Designing a minibinder against Escherichia coli ribosomal protein uL24

Target, the large ribosomal subunit protein uL24: AAKIRRDDEVIVLTGKDKGKRGKVKNVLSSGKVIVEGINLVKKHQKPVPALNQPGGIVEKEAAIQVSNVAIFNAATGKADRVGFRFEDGKKVRFFKSNSETIK

Starting binder, 92 residues: GGPVYNEEVAKAVFGDNLDDIIEDIVNKTRRKIRRAKKKGKKISFDKAFDEVFEDIEDQLRDWGPNATEEQWERFKKAFRKFARKLVRKKLQ

Predicted starting complex, target first:
């Protein structure tokens, strides 16, 4: 079961964005994640009028290794680890530091 | 008639992440086919691909934040067709 999922808030553990937090946009089977506001790379973006997307220089997130992030526990204000347990016959994730279920 | 959706458009939407997104679909599709084969079952490429694409498509929405739902659905349909072709080639 995946420890990090889309929409989790994570904190970056290493590299240029160390200490920054962001919401997971994508989880890739290659062992990478794309995190909002993290590993931003400048790109010349071609217009896509059909999607209301203007052209120009923009910043877009590039993928990072999932090992470079940890789940963020808002209740404790700290990076945390993910555990698994059963609730009502269903496998759920929980924050190891305070045993709260991760929804 | 409508806008042409192709590899260039996909690159404009996903940027450098396009390759990672395609590879994710490749890996998941391969895995689904392999798991069925281990169970003595056969799943077509198209069925495996469609199931994988349906599982991930909600993740893609955030890449077109300015698009209406109608615009996004048109793009998503075109991207599915493009991705199917590319993923099939990579699995050969």
């Amino acid at each position: 079961a995946a420890k990090i999922r889309r929409d989790d808030e994570v904190i970056v553990l290493t590299g240029k964005d160390k200490g920054k937090r962001g919401k997971v946009k994508n989880v890739l089977s290659s062992g990478k994640v794309i995190v909002e506001g993290i590993n931003l790379v400048k790109k010349h973006q071609k217009p896509v009028p059909a999607l209301n997307q203007p052209g120009g220089i923009v910043e877009k997130e590039a993928a990072i290794q999932v090992s470079n992030v940890a789940i963020f526990n808002a209740a404790t204000g700290k990076a945390d680890r993910v555990g698994f347990r059963f609730e009502d016959g269903k496998k759920v994730r929980f924050f190891k530091s305070n045993s709260e279920t991760i929804k | 008639g409508g806008p042409v959706y192709n590899e260039e458009v996909a690159k404009a939407v996903f940027g450098d992440n396009l390759d990672d997104i395609i590879e994710d679909i490749v890996n998941k599709t391969r895995r689904k086919i392999r798991r069925a084969k281990k169970k003595g079952k056969k799943i077509s490429f198209d069925k495996a691909f469609d199931e994988v694409f349906e599982d991930i498509e909600d993740q893609l929405r955030d890449w077109g934040p300015n698009a209406t739902e109608e615009q996004w659905e048109r793009f998503k349909k075109a991207f599915r067709k493009f991705a199917r072709k590319l993923v099939r080639k990579k699995l050969q």

The site on uL24 combined a strand surface, including N26, L28, I34 and K60, with a protruding loop carrying A50, L51 and N52. Basic residues such as R6, K32 and K43 lay around it. Helices 2 and 3 of the starting binder lay against the strands, while helices 1 and 4 and the turn before helix 4 met the loop.

Every structure and every effect on binding described here was computed, not measured. Each mutant was built on the best design so far, called the baseline, and compared with it. Substitutions always refer to the binder.

1. Q59N was paired with W63F, written Q59->N + W63->F. In helix 3, Q59 lay against target R6 and hydrogen-bonded to N26 and the V27 backbone, while W63 bonded to target N26 and rested on I34. Predicted affinity was higher, and the mutant became the baseline. N59 hydrogen-bonded to target R6 and, through its backbone, to N26; F63 only grazed the target. Smaller side chains may have let the helix seat better, though neither substitution was tested alone.

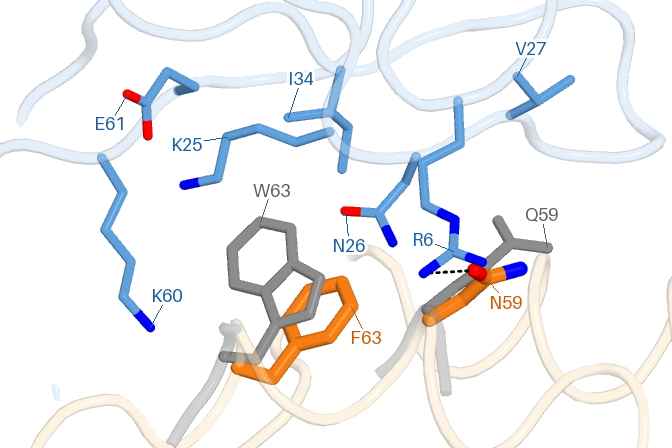
Q59->N + W63->F near target R6, N26 and I34, with old side chains in gray, new ones in orange and target residues in blue. In every panel, a dashed line is a polar contact in that particular model; the text goes by what most predictions agree on, which may be fewer bonds.

2. D16->Y + N59->Q + A67->M. D16 formed a salt bridge with target K43, N59 bonded to R6 and N26, and A67 met target L51 through a backbone hydrogen bond and close packing. The mutant was a poorer predicted binder. It could not be placed reliably on the target, so its contacts offered no explanation.

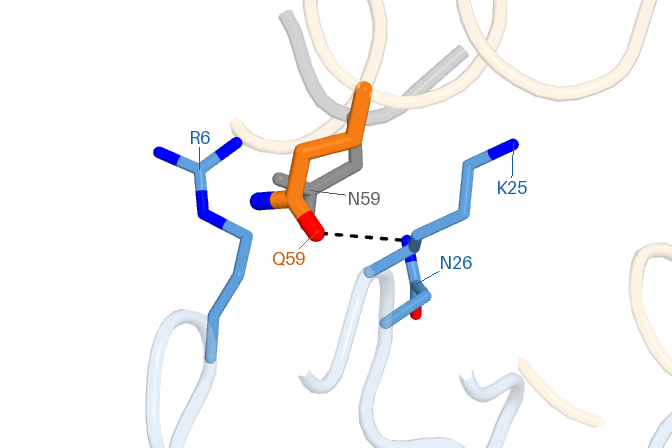
N59->Q with target R6, K25 and N26.

3. P3->K + D20->A + E23->R. P3 rested on target A50 and D20 on L28, while E23 brushed S29. This combination was predicted to weaken binding. K3 found no lasting partner, and A20 and R23 made only faint contact. Lost packing may have contributed, as may a more positive binder facing a basic target.

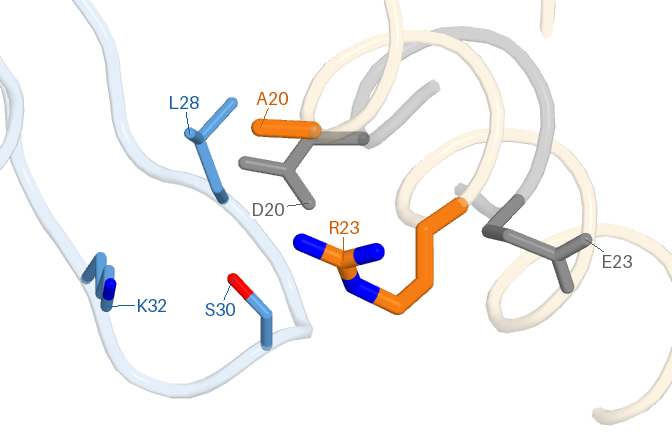
D20->A + E23->R near target L28, S30 and K32.

4. D16->P. The aspartate, in the loop between helices 1 and 2, was salt-bridged to target K43. The substitution was a predicted gain and was carried forward. P16 nestled against target V41, K60 and A62, and binder N17 and N27 recovered hydrogen bonds to the A63 backbone and S29. A compact nonpolar ring that also stiffens the loop was probably worth more than an exposed salt bridge.

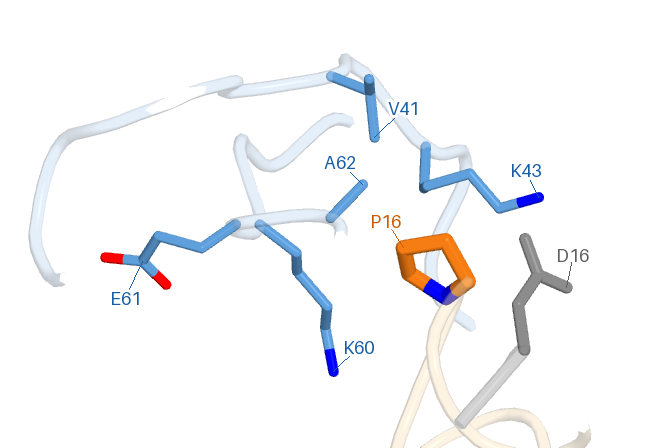
D16->P among target V41, K43, K60 and A62.

5. V26->A. This helix 2 valine had no regular contact with the target. The change was predicted to be neutral, and the baseline stayed. A26 made no contact either, suggesting that the interface depended little on this side chain.

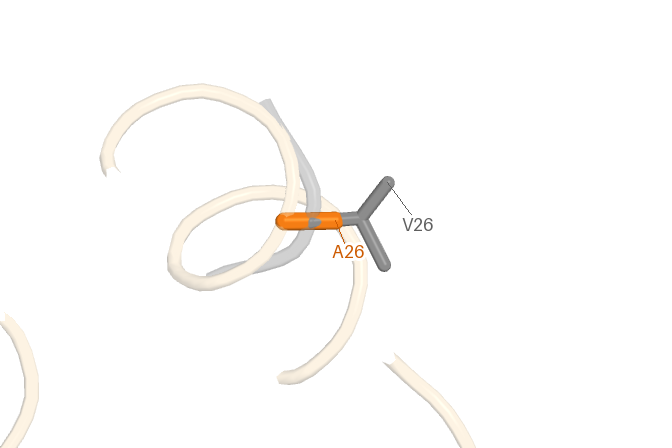
V26->A, with no target residue near enough to draw.

6. E23->L + D58->N + A67->R. E23 and D58 lightly touched target S29 and R6, respectively, and A67 lay against L51, bonded backbone to backbone. Predicted affinity was lower. R67 lost that bond and only skimmed L51, and binder N66 let go of target N52. The long arginine may have disrupted the turn, though the removal of acidic residues could also have mattered.

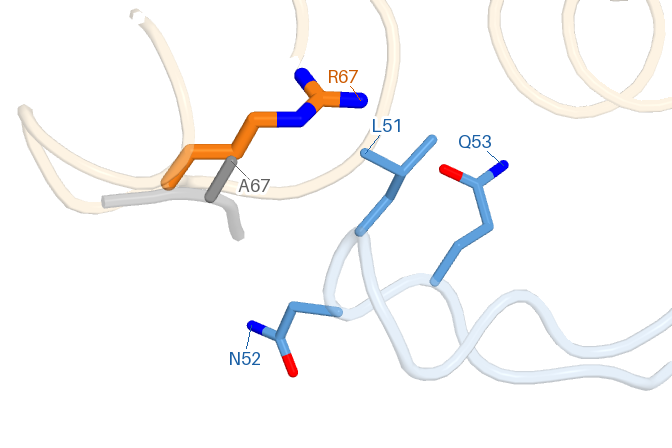
A67->R beside target L51, N52 and Q53.

7. N17->V + K28->R + L60->F. N17 lay on target I34 and hydrogen-bonded to the E61 and A63 backbone, K28 grazed V27 and S29, and L60 had no consistent target partner. The mutant was a better predicted binder and replaced the baseline. V17 fitted against target I34, A62 and A63, while R28 stayed in light contact and F60 just reached N26. Valine plausibly suited this nonpolar patch, but the credit could not be divided.

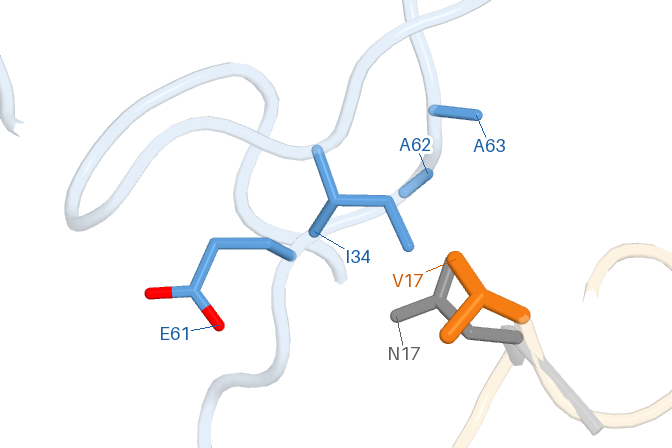
N17->V with target I34, E61, A62 and A63.

8. F60->L + D62->S. F60 brushed target N26, and D62 formed salt bridges with target R6 and K23 while lying near the like-charged D7. The pair was predicted to be deleterious. L60 no longer reached the target, and S62 kept only a glancing contact with K25. Either the lost charge pairing or the missing aromatic ring could have been responsible.

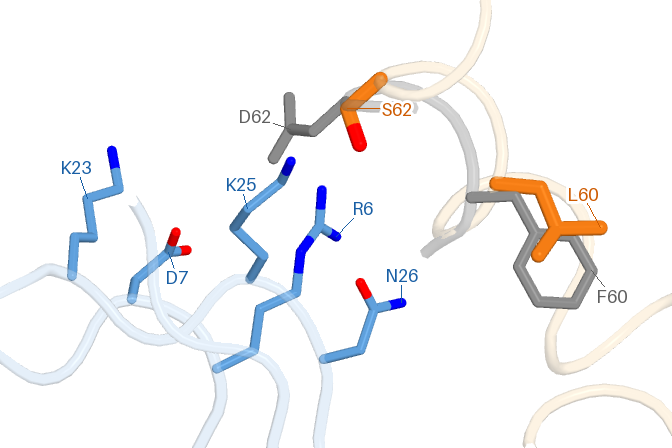
F60->L + D62->S near target R6, D7, K23, K25 and N26.

9. I21->L + N59->E + N66->H. I21 grazed target L28, N59 lay against R6, and N66 rested on N52 and bonded to it through its own backbone. The result was a predicted loss. H66 preserved the N52 contacts, E59 stayed against R6 and bonded to N26, and L21 remained in light contact. Binder A12 slipped off target Q45, but the contacts did not clearly explain the result.

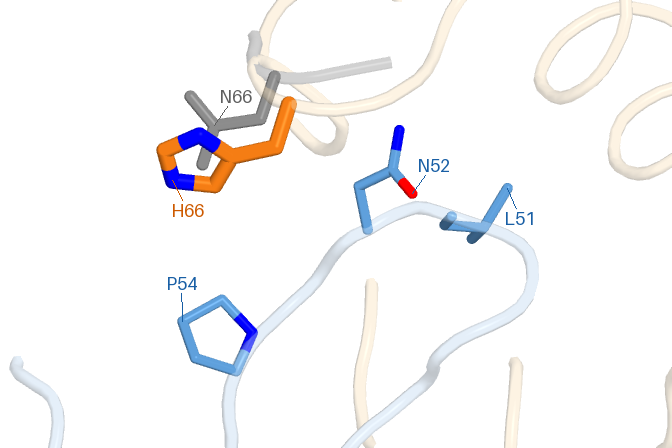
N66->H beside target L51, N52 and P54.

10. V9->L + I21->L + D62->A. V9 lightly touched target V48 and L51, I21 did the same with L28, and D62 was salt-bridged to R6 and K23. Predicted affinity was much lower. A62 of the binder could form no salt bridge, and neither leucine gained firm contact. The lost charge may have counted, as may altered packing between the binder's helices.

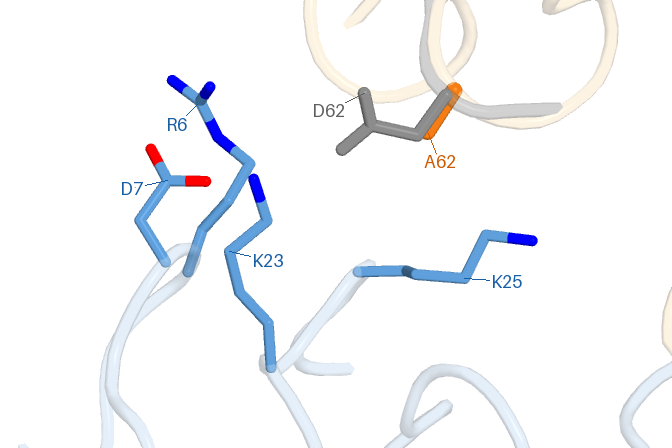
D62->A near target R6, D7, K23 and K25.

11. Y5->H + R61->Y. Y5 in helix 1 rested on target A50, whereas R61 had no stable partner on the target. These substitutions were predicted to weaken binding. H5 left the target and Y61 only brushed R6. Binder A12 and A67 also lost backbone bonds to target Q53 and L51, suggesting a looser hold on the protruding loop.

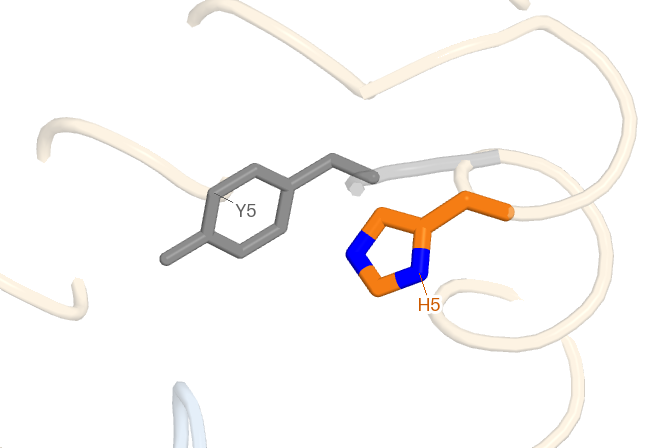
Y5->H, with the old binder laid onto the new pose and no target residue close enough to draw.

12. A12->Y. The alanine sat against target Q45, and its backbone bonded to Q53 and K60. Predicted affinity was about the same, so the baseline was retained. Y12 spread across target Q45, V48, L51 and Q53, but binder N66 and A67 lost their backbone bonds to N52 and L51. The ring seemed to trade one grip on the loop for another.

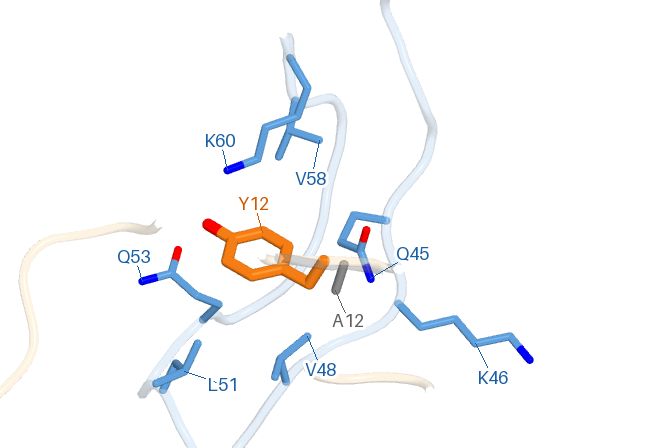
A12->Y with target Q45, V48, L51, Q53 and K60.

13. F49->Y + L86->A. Neither F49 in helix 3 nor L86 in helix 4 engaged the target. The pair was predicted to be beneficial and entered the baseline. The new residues also stayed off the interface. Contacts did not account for the gain, which may have come from within the binder's fold.

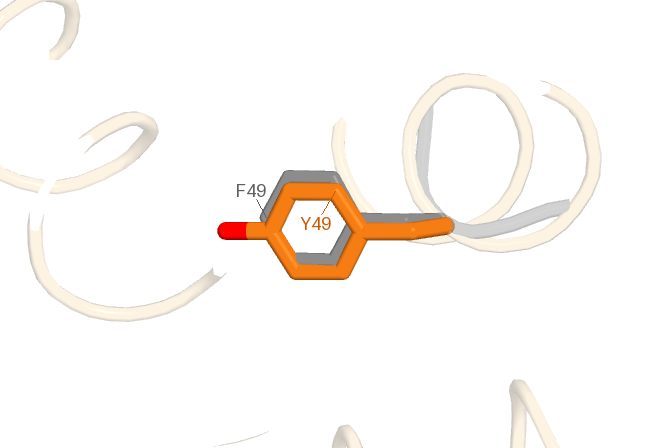
F49->Y, with no target residue within drawing range.

14. L18->Y + D62->P. L18 in helix 2 made no sustained target contact, and D62 paired with target K23 while sitting near D7. This mutant was a much poorer predicted binder. P62 leaned on target K25 without a salt bridge, and Y18 stayed clear of the target. The larger tyrosine may have crowded the binder's helices, and proline may have strained helix 3.

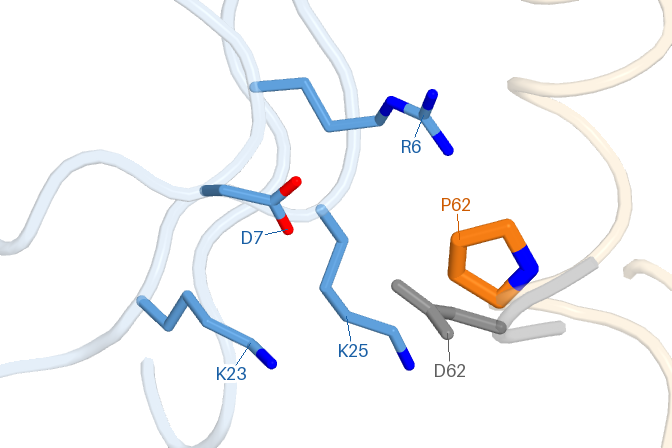
D62->P near target R6, D7, K23 and K25.

15. V4->A + I25->L + D62->P. V4 and I25 had no lasting contact with the target, while D62 held its salt bridge to K23. The outcome was a large predicted loss. No dependable binding arrangement emerged, so the cause could not be traced to particular contacts.

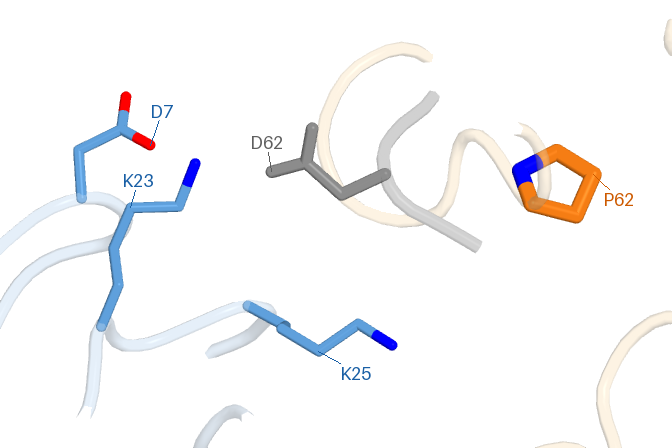
D62->P with target D7, K23 and K25, the mutant laid onto the baseline's pose.

16. N6->M + E57->G + K85->E. These residues, in helices 1, 3 and 4, had no regular target partners. The combination was predicted to strengthen binding and became the baseline. None of the replacements engaged the target, and binder P3 and Y5 lost their contacts with its protruding loop. The interface therefore gave no evident reason for the gain.

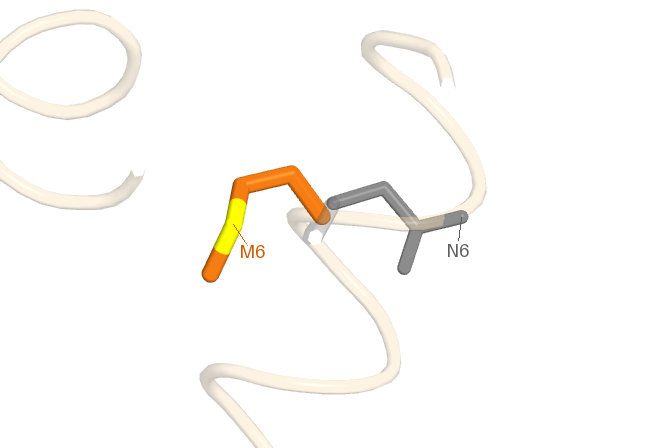
N6->M, with no target residue close enough to show.

17. K32->R + D62->P. Binder K32 did not engage the target, and D62 was paired with target K23, near D7. Predicted affinity was essentially unchanged, and the baseline stood. R32 made no contact, P62 grazed target K25, and the backbone of binder K11 gained a bond to target K43. Proline was thus tolerated in this background, so the large losses in mutants 14 and 15 may have owed much to their other substitutions.

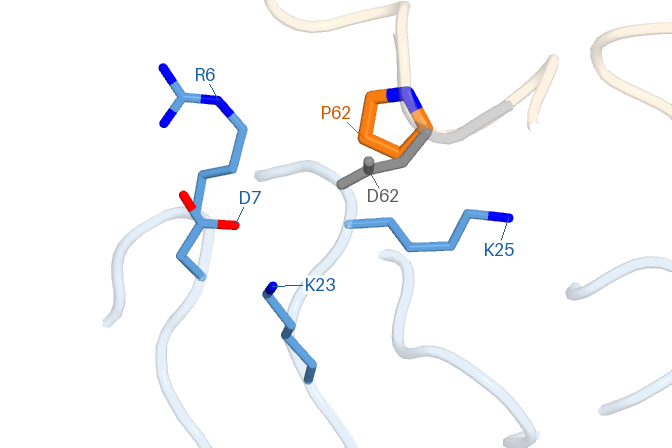
D62->P beside target R6, D7, K23 and K25.

18. F60->A. The phenylalanine in helix 3 made only slight contact with target N26. Its replacement was predicted to be strongly deleterious. A60 did not reach the target; binder D62 lost its salt bridge to K23, F63 came off N26, and A12 lost its bond to Q53, although new backbone bonds formed to target K25 and K60. The ring probably supported the binder's packing and held its neighbors in position.

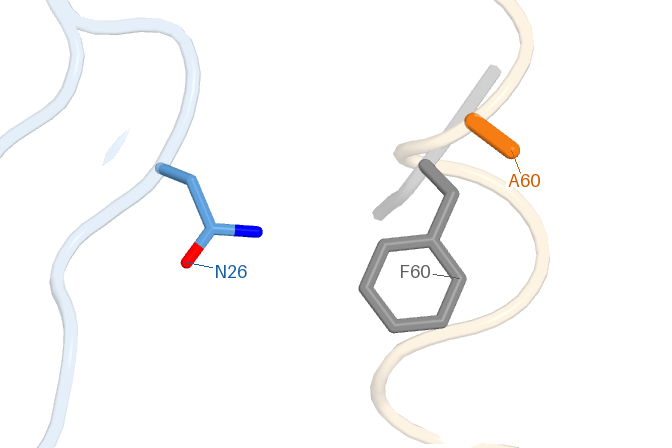
F60->A with target N26.

The best design was mutant 16, which accumulated the substitutions of mutants 1, 4, 7, 13 and 16. Its predicted affinity was much higher than that of the starting binder, and its interface was modelled with confidence.

Final binder: GGPVYMEEVAKAVFGPVLDDIIEDIVNRTRRKIRRAKKKGKKISFDKAYDEVFEDIGDNFRDFGPNATEEQWERFKKAFRKFAREAVRKKLQ

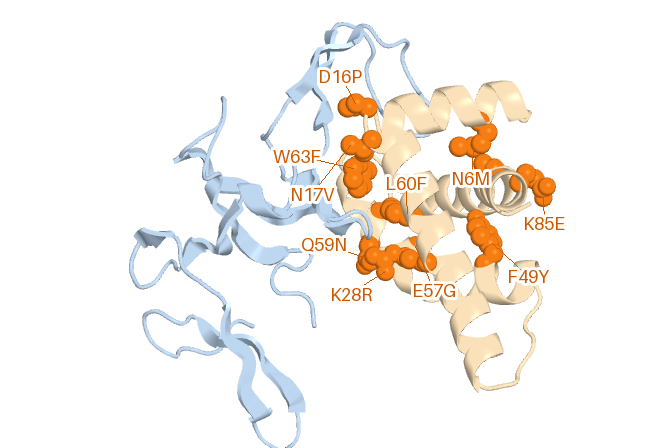
The whole final complex, with the target in pale blue, the binder in pale orange and side chains that differ from the start as orange spheres.

The predictions favored compact nonpolar side chains on the target's strand surface. Binder P16, against target V41, K60, E61 and A62, had the clearest individual support. V17 on target I34, A62 and A63, and F63 on K25, N26 and I34, each arrived with other substitutions.

Polar residues suited the surrounding area in the final model. Binder D20 and D24 flanked target L28, with D20 salt-bridged to K32 and D24 and N27 bonded to S29. Binder R28 bonded to the V27 backbone, N59 to R6 and D62 to K23, although the D62 salt bridge was not always necessary. The protruding loop was held by backbone bonds from binder A12, N66 and A67, with Q71 bonding to target A50 and N52 and F75 covering L51.

The predictions argued most directly against shrinking binder position 60 to alanine, despite its marginal target contact. Larger residues at 67, and combinations that removed acids from the binding face, generally fared worse, though those substitutions were never isolated. A larger side chain at 12 added contacts without a predicted gain. Overall, the models favored a close fit on the strands, intact backbone bonds to the loop and a well-supported helical bundle.